Target, a winged helix-turn-helix domain-containing protein from Sphaerotilaceae: MHQEKRTTPEKEAALKALRNEFIGTDAGTQGQRALAALRLFPLTTFELSRCLDVYHPPARIKELRQAGHNIVTLRETVTTEAGVKHSLGKYVLLREAGEERAA

Starting antibody Fv: VH: QVQLKESGPGLVQPSQTLSLTCTVSGFSITSSNFNWVRQATGRGLEWMGGVLFSGLTFYNSALKSRLTITRDTSKSQVFLKMHSLQSEDTATYYCARKSPTSTKNPSERFAWGQGTTVTVSS VL: DIQMTQSPASLSASLGETVTIECRASEDIEIMVAWYQQKPGKSPQLLIYNAKFLATGVPSRFSGSGSGTQYSLKINSLQSEDVASYFCQHIASLYTTFGGGTKLELK

Here is the predicted structure of the unmutated complex.
């Protein structure tokens, strides 16, 4: 088990509230949930799947990127109790499609 | 178009309860998150707490024992109630919006009210 | 809670100079930083969100940069209307905090 920053109870509750605002299992609705949550916080694939019922997070993120949303994946290396290193990713929404740009 | 306006008593005595109202126009308050932030004169900004579009509330741990945030969606109002006021609670109080809904204008997503000044004095 | 340490607390500069304001987070905030300008007697106004994106109407002489725990606001070619206080804010979680602020004055 690695010691990644855990989802706080408050973040989990907020994500589950968003899940309840966008009921549905289709990819479009999953994308809406993901986008709404990314406006509030960075999200791991685990948070997308377990808290927002986004069943294939990389695919939904790809679709949001194709729609013009600037979403980056930030990587950090964590060390498990056994000393094994692995990479964890988080999705961060930098800019939404259609946001006005400064002149 | 998006506007937030704080209102309150101006002057309050120590040990009393502060009640502030943020009146919102230009959007539905169930589509936004709101925060209360205060600033003592010549000092920095202190986040006090907030309410999510869902109604879930969360508070600065230093204040949460005496702070309650509520809202009335039918009146488009967000409320702050803070008990046991002392002189160090003298500040300008702001409500601020962060919307989870899509907008084309970031300033509407991160909007602030004009602030209301509260003085705690006997 | 994530602490935001802002420096300098005050800054005096001449018109046309370039100034830089720093903000350090106690932990990685993943570029989720906003910068605000607050003119005397007014509420804060958003300058920059997500570390580097200018809010609508903000002059291009303002720029933001940084990653991880270290972030900067830069003002190129300082103008008289830039006299204000500036604040960073992390927006990476519900429990947001502000830097202590920087008061910018003209020499």
């Amino acid at each position: 088990m690695h010691q990644e920053k855990r989802t706080t109870p408050e973040k989990e509750a907020a994500l589950k509230a968003l899940r309840n605002e966008f009921i549905g299992t289709d990819a479009g609705t999953q994308g809406q949930r993901a986008l709404a949550a990314l406006r509030l916080f960075p999200l791991t694939t685990f948070e997308l799947s377990r808290c927002l019922d986004v069943y294939h997070p990389p695919a939904r993120i790809k679709e949001l990127r194709q729609a013009g949303h600037n979403i980056v994946t930030l990587r950090e290396t964590v060390t498990t109790e056994a000393g094994v290193k692995h990479s964890l990713g988080k999705y961060v929404l930098l800019r939404e499609a259609g946001e006005e740009r400064a002149a | 178009q998006v506007q937030l306006k704080e209102s309150g008593p101006g002057l309050v005595q120590p040990s009393q309860t502060l009640s502030l109202t943020c009146t919102v126009s230009g959007f539905s308050i169930t589509s936004s998150n709101f925060n209360w932030v205060r600033q003592a004169t010549g000092r920095g900004l202190e986040w006090m707490g907030g309410v999510l579009f869902s109604g879930l509330t969360f508070y600065n741990s230093a204040l949460k024992s005496r702070l309650t945030i509520t809202r009335d969606t039918s009146k488009s109002q967000v409320f702050l109630k803070m008990h046991s006021l002392q002189s160090e609670d003298t500040a300008t109080y702001y409500c601020a919006r962060k919307s989870p809904t899509s907008t084309k204008n970031p300033s509407e997503r991160f909007a602030w009210g004009q602030g209301t000044t509260v003085t705690v004095s006997s | 809670d994530i602490q935001m340490t802002q420096s300098p607390a005050s800054l005096s500069a001449s018109l046309g100079e370039t100034v830089t304001i720093e903000c350090r987070a106690s932990e990685d905030i993943e570029i989720m930083v906003a910068w605000y300008q607050q003119k005397p007697g007014k509420s804060p106004q958003l300058l920059i969100y997500n570390a580097k994106f200018l809010a609508t109407g903000v002059p291009s002489r303002f720029s933001g940069s940084g990653s991880g725990t270290q972030y900067s606001l830069k003002i190129n070619s300082l103008q008289s209307e830039d006299v204000a206080s500036y604040f960073c804010q992390h927006i990476a979680s519900l429990y947001t905090t502000f830097g202590g602020g920087t008061k910018l004055e003209l020499k």

The heavy (HC) and light (LC) chains are numbered sequentially, not by an antibody scheme. The site includes a helical face of the target (E10, A14, L18, E21), the R39–P42 segment, strands bearing L74 and K90–R95, and an acidic tail (E96–A102). The HC initially meets the helical face and tail, while the LC lies mainly across the strands and F41–P42. All structures and binding changes are computed predictions, not laboratory measurements. Each trial is compared with the parent, the best design up to that point.

## Trial 1

HC F53→W with HC T103→A scores level with the parent. In CDR-H2, the larger ring trades target E21 for A17 and L40 while keeping L18. In CDR-H3, T103 only grazes target E96 and E99, so alanine gives up little. LC Y49 also loses its hydrogen bond to target R95. The parent is kept.

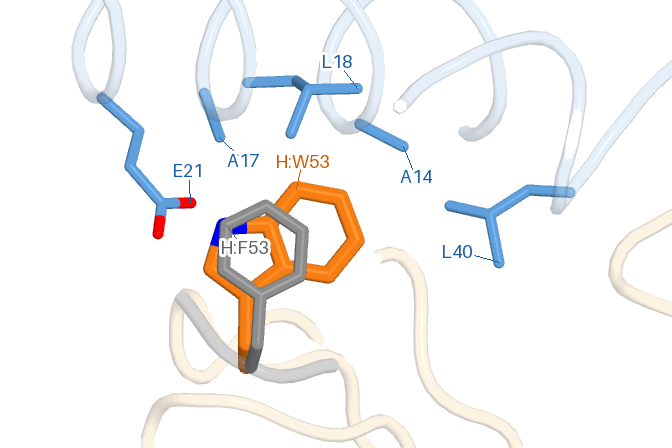
HC F53→W near target A14, A17, L18, E21 and L40, with the old side chain gray, the new one orange and target residues blue. These views use one predicted model apiece and draw its polar contacts as dashes; the discussion ignores those that don't recur across predictions.

## Trial 2

HC K104→T with LC F53→N is far inferior by the score and is discarded. The variant cannot be placed reliably on the target. In the parent, K104 (CDR-H3) hydrogen-bonds to target E100 backbone to backbone, and F53 (CDR-L2) rests against target L94 and R95. Asparagine may cover that surface poorly, or β-branched threonine may distort the loop.

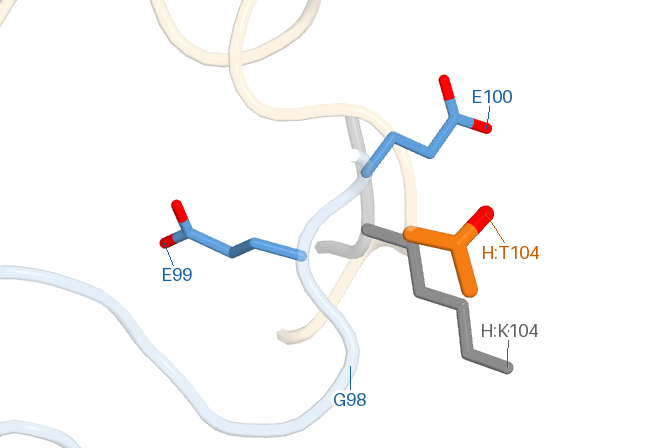
HC K104→T, overlaid on the parent's pose, near target G98, E99 and E100.

## Trial 3

LC N50→D is predicted to destabilize the complex severely and is dropped. N50, in CDR-L2, lies against target L94 and hydrogen-bonds to the backbone of L93 and L94; the variant has no dependable binding mode. Aspartate is similar in shape but cannot donate a side-chain hydrogen bond, and probably puts an unpaired charge beside backbone carbonyls.

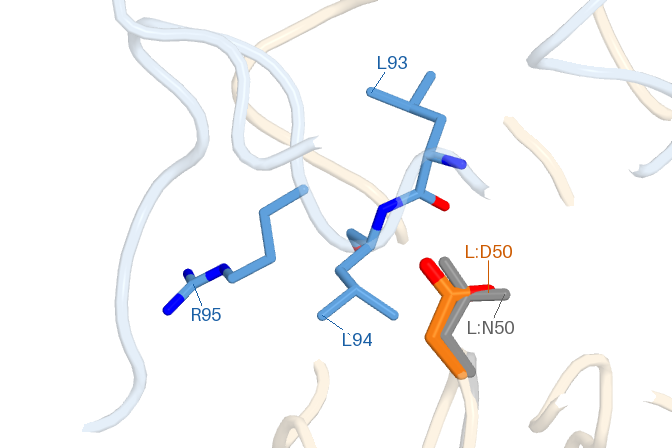
LC N50→D, overlaid on the parent's pose, near target L93, L94 and R95.

## Trial 4

LC S93→A gives a predicted gain and becomes the parent. This CDR-L3 serine has no persistent target contact, whereas alanine nestles against target L40 and F41. Neighboring LC L94 also reaches target K11. Removing the hydroxyl plausibly lets the loop settle against a nonpolar patch without burying a polar group.

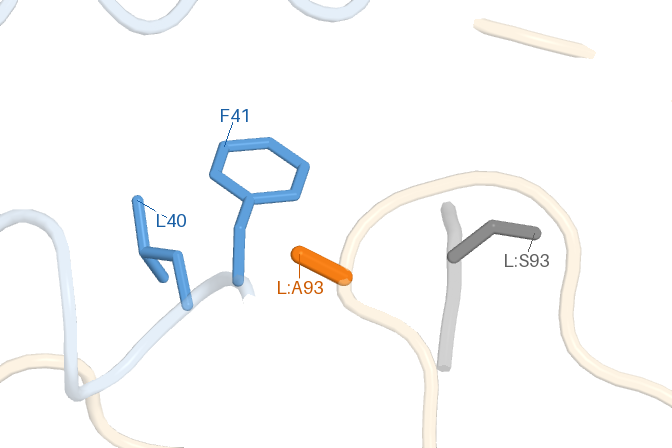
LC S93→A, with the old binder overlaid on the new pose, near target L40 and F41.

## Trial 5

LC Y49→R scores far below the parent, which stands. The framework tyrosine hydrogen-bonds to target R95 and E99; arginine instead contacts target L94 and bonds to its backbone. LC N50 loses its own bond to that backbone, and LC E30 leaves target P42 and L74. Arginine appears to compete with N50 and shift the light chain, perhaps also repelled by R95.

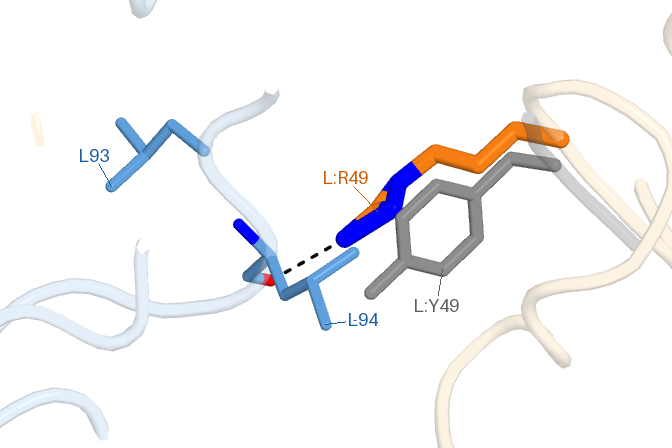
LC Y49→R, with the old binder overlaid on the new pose, near target L93 and L94.

## Trial 6

LC E30→L with LC M32→L is expected to enhance affinity, and both are carried forward. In CDR-L1, L30 keeps the glutamate's contacts with target P42, L74 and K90 but forfeits the salt bridge to K90. L32 retains target P42 and adds V92. This largely nonpolar surface seems to reward hydrophobic coverage over an ion pair, though neither mutation is tested alone.

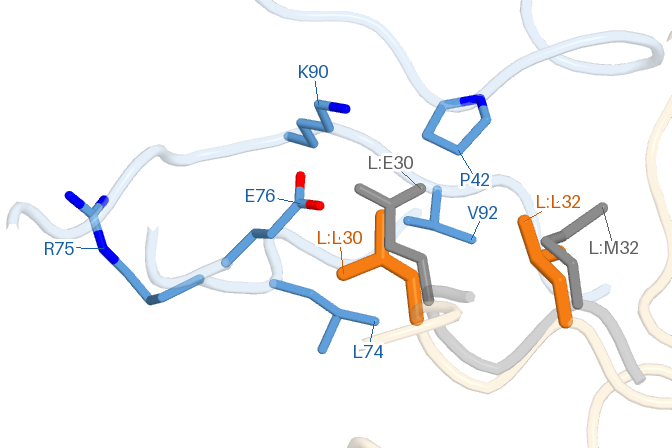
LC E30→L and M32→L near target P42, L74, R75, E76, K90 and V92.

## Trial 7

LC L54→K with LC L94→M leaves the score essentially unchanged, and neither is adopted. Lysine in CDR-L2 still touches target A102, and methionine in CDR-L3 still meets target E10, K11 and F41. Both long side chains evidently can substitute for leucine. LC D28 also comes near the like-charged target E76.

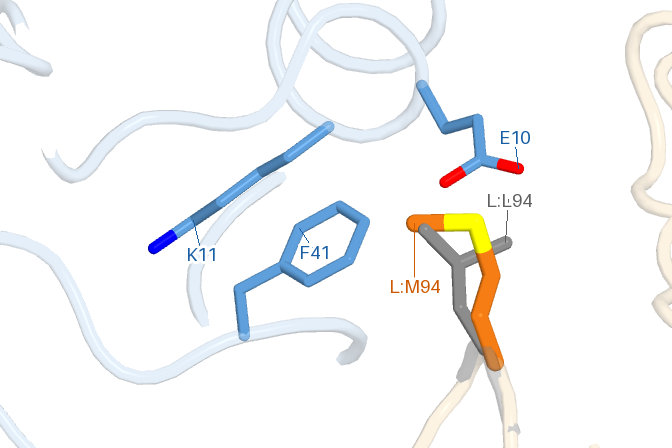
LC L94→M near target E10, K11 and F41.

## Trial 8

HC L52→M is predicted neither to stabilize nor to destabilize the complex. The longer CDR-H2 side chain turns a glancing contact with target A14 into a firmer one, but an alanine probably offers too little surface to matter. Leucine stays.

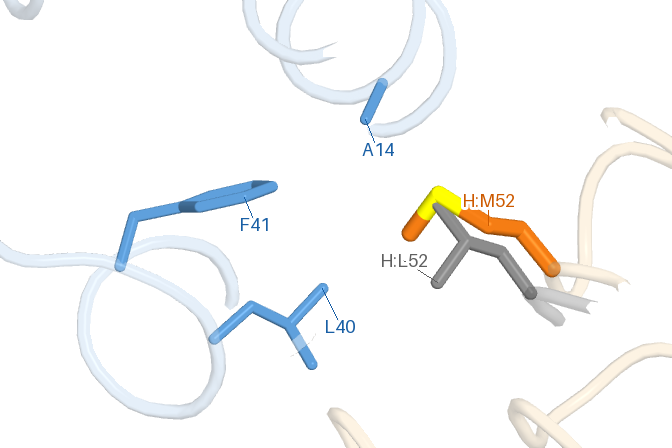
HC L52→M near target A14, L40 and F41.

## Trial 9

HC K104→P with LC I31→L is superior by the score and supplies the new parent. Proline keeps the backbone hydrogen bond with target E100 and adds close contact with that residue; its ring may also stiffen CDR-H3. In CDR-L1, leucine meets target L74 and L94 just as isoleucine does, possibly with a better fit. The gain cannot be assigned to either alone.

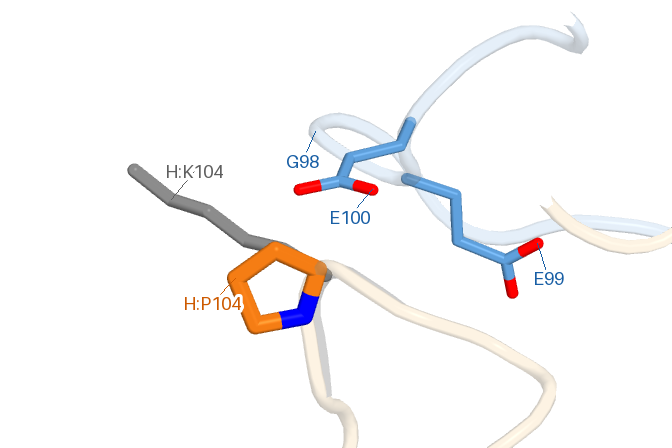
HC K104→P near target G98, E99 and E100.

## Trial 10

HC T101→A with LC Y95→G scores on a par with the parent and is not retained. Either CDR-H3 residue merely brushes target R39. Glycine in CDR-L3 removes the tyrosine's hydrogen bond to target E10, suggesting that this bond contributes little.

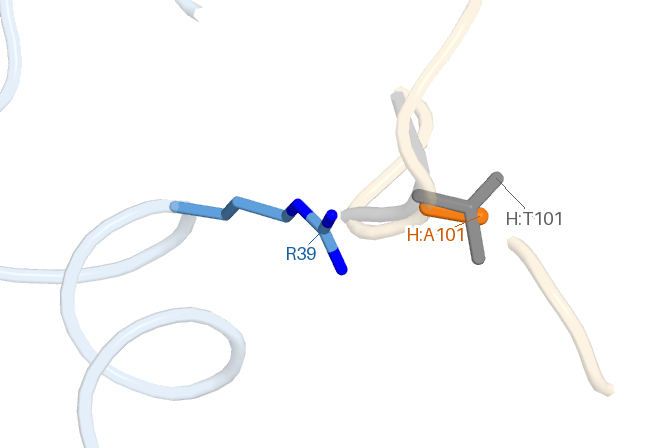
HC T101→A near target R39.

## Trial 11

HC S54→Y with LC F53→E is expected to reduce affinity, so the parent remains. Where the CDR-H2 serine skims target A17, tyrosine covers A17, L18 and E21 and bonds to the A14 backbone. Glutamate, however, loses the phenylalanine's contact with target L94 and scarcely reaches R95, despite its opposite charge. Among other shifts, the LC Y49 bond to target R95 disappears, and HC P100 moves from target L40 toward R39. As in trial 2, a polar replacement for LC F53 accompanies a loss, although the tyrosine could also be displacing the binder.

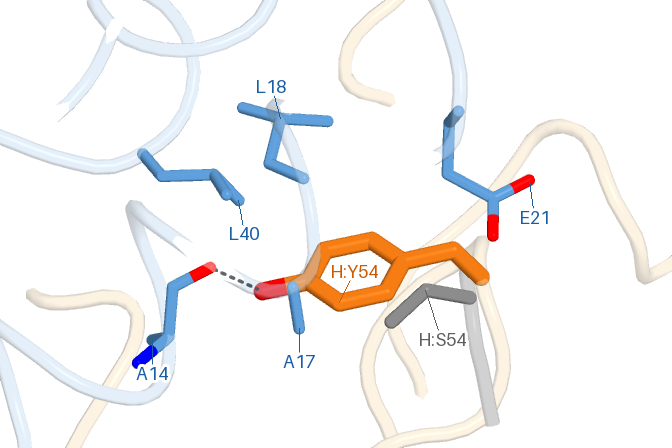
HC S54→Y, with the old binder overlaid on the new pose, near target A14, A17, L18, E21 and L40.

## Trial 12

HC F53→G with HC P104→K yields no clear predicted gain or loss, and the parent is kept. Glycine abandons target A17, L18, E21 and L40, while HC L56 picks up A14. The restored lysine keeps only the backbone bond to target E100. The contacts do not explain why so much lost packing is tolerated, but the result cautions against crediting proline for trial 9.

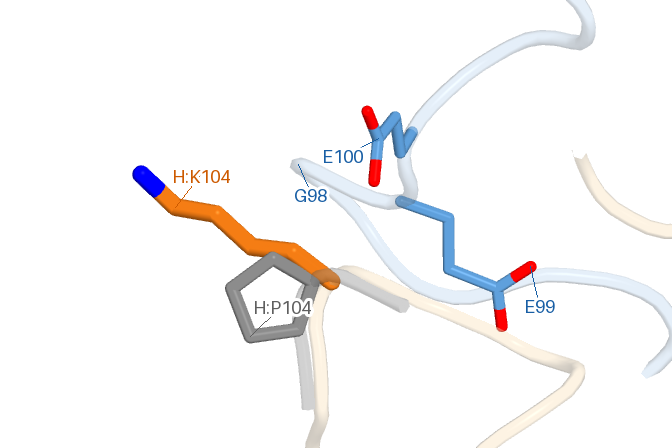
HC P104→K near target G98, E99 and E100.

## Trial 13

HC S102→R with LC L54→I is comparable to the parent by the score and is set aside. The CDR-H3 serine hydrogen-bonds to target E96, whereas arginine only grazes E96 and R39, forming no salt bridge. Isoleucine preserves the contact with target A102, and HC P104 loses its packing against target E100. These tail contacts appear to carry little weight.

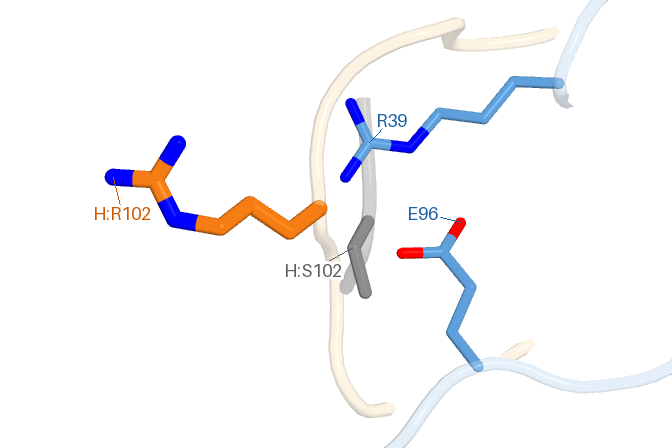
HC S102→R near target R39 and E96.

## Trial 14

HC S102→Y is expected to leave affinity about the same. Tyrosine lies against target E96 and bonds to the backbone of A97 and G98, replacing the serine's bond to E96. The tail may be flexible enough to accommodate either. Serine is retained.

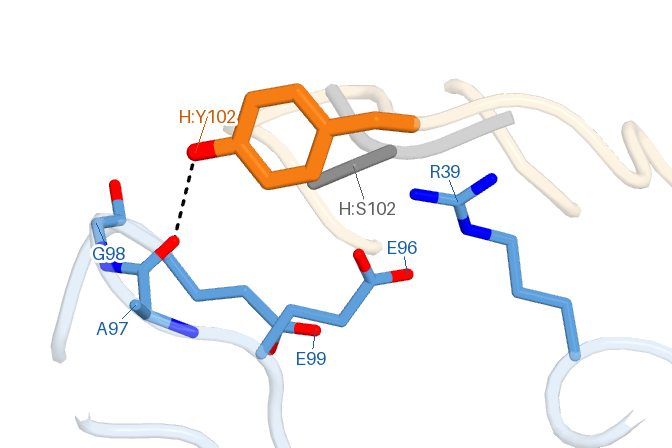
HC S102→Y near target R39, E96, A97, G98 and E99.

## Trial 15

LC T56→H scores about even with the parent and is not adopted. The CDR-L2 threonine hydrogen-bonds to target E100, while histidine sits loosely beside E100, R101 and A102. This bond, probably solvent-exposed, seems dispensable.

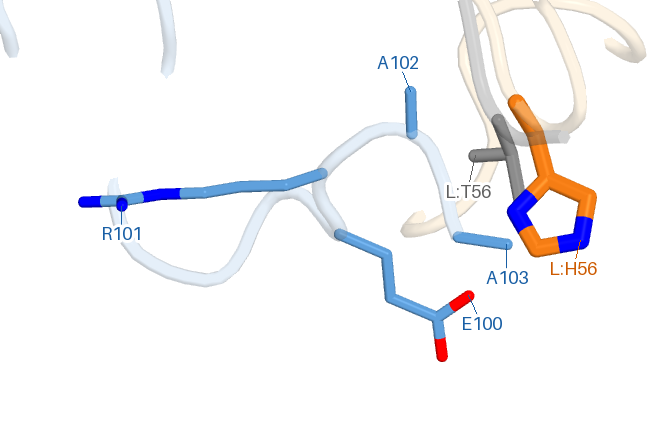
LC T56→H near target E100, R101, A102 and A103.

## Resulting design and target preferences

The best design comes from trial 9 and carries HC K104→P and LC E30→L, I31→L, M32→L and S93→A. It scores far above the start, with a confidently predicted interface.

Final sequence: VH: QVQLKESGPGLVQPSQTLSLTCTVSGFSITSSNFNWVRQATGRGLEWMGGVLFSGLTFYNSALKSRLTITRDTSKSQVFLKMHSLQSEDTATYYCARKSPTSTPNPSERFAWGQGTTVTVSS VL: DIQMTQSPASLSASLGETVTIECRASEDILLLVAWYQQKPGKSPQLLIYNAKFLATGVPSRFSGSGSGTQYSLKINSLQSEDVASYFCQHIAALYTTFGGGTKLELK

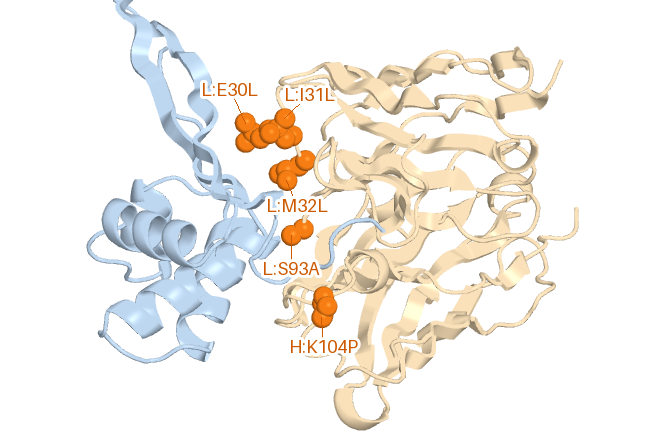
The final complex, with the target pale blue, the binder pale orange and side chains that differ from the start as orange spheres.

The predictions favor nonpolar light-chain coverage of the target: leucines at LC 30–32 over target P42, L74, V92 and L94, and alanine at LC 93 against target L40 and F41. Along target L93–R95, they favor a neutral amide at LC 50 for backbone hydrogen bonding and tyrosine at LC 49. Phenylalanine at LC 53 is also worth keeping, although that evidence comes only from paired mutations.

CDR-H2 and most positions facing the acidic tail are more permissive, and extra contacts there do not reliably help. Proline or lysine at HC 104 preserves the backbone bond to target E100. The main thing to avoid is new charge or polarity at LC 49, 50 and 53, since every such variant tried is predicted to bind more weakly.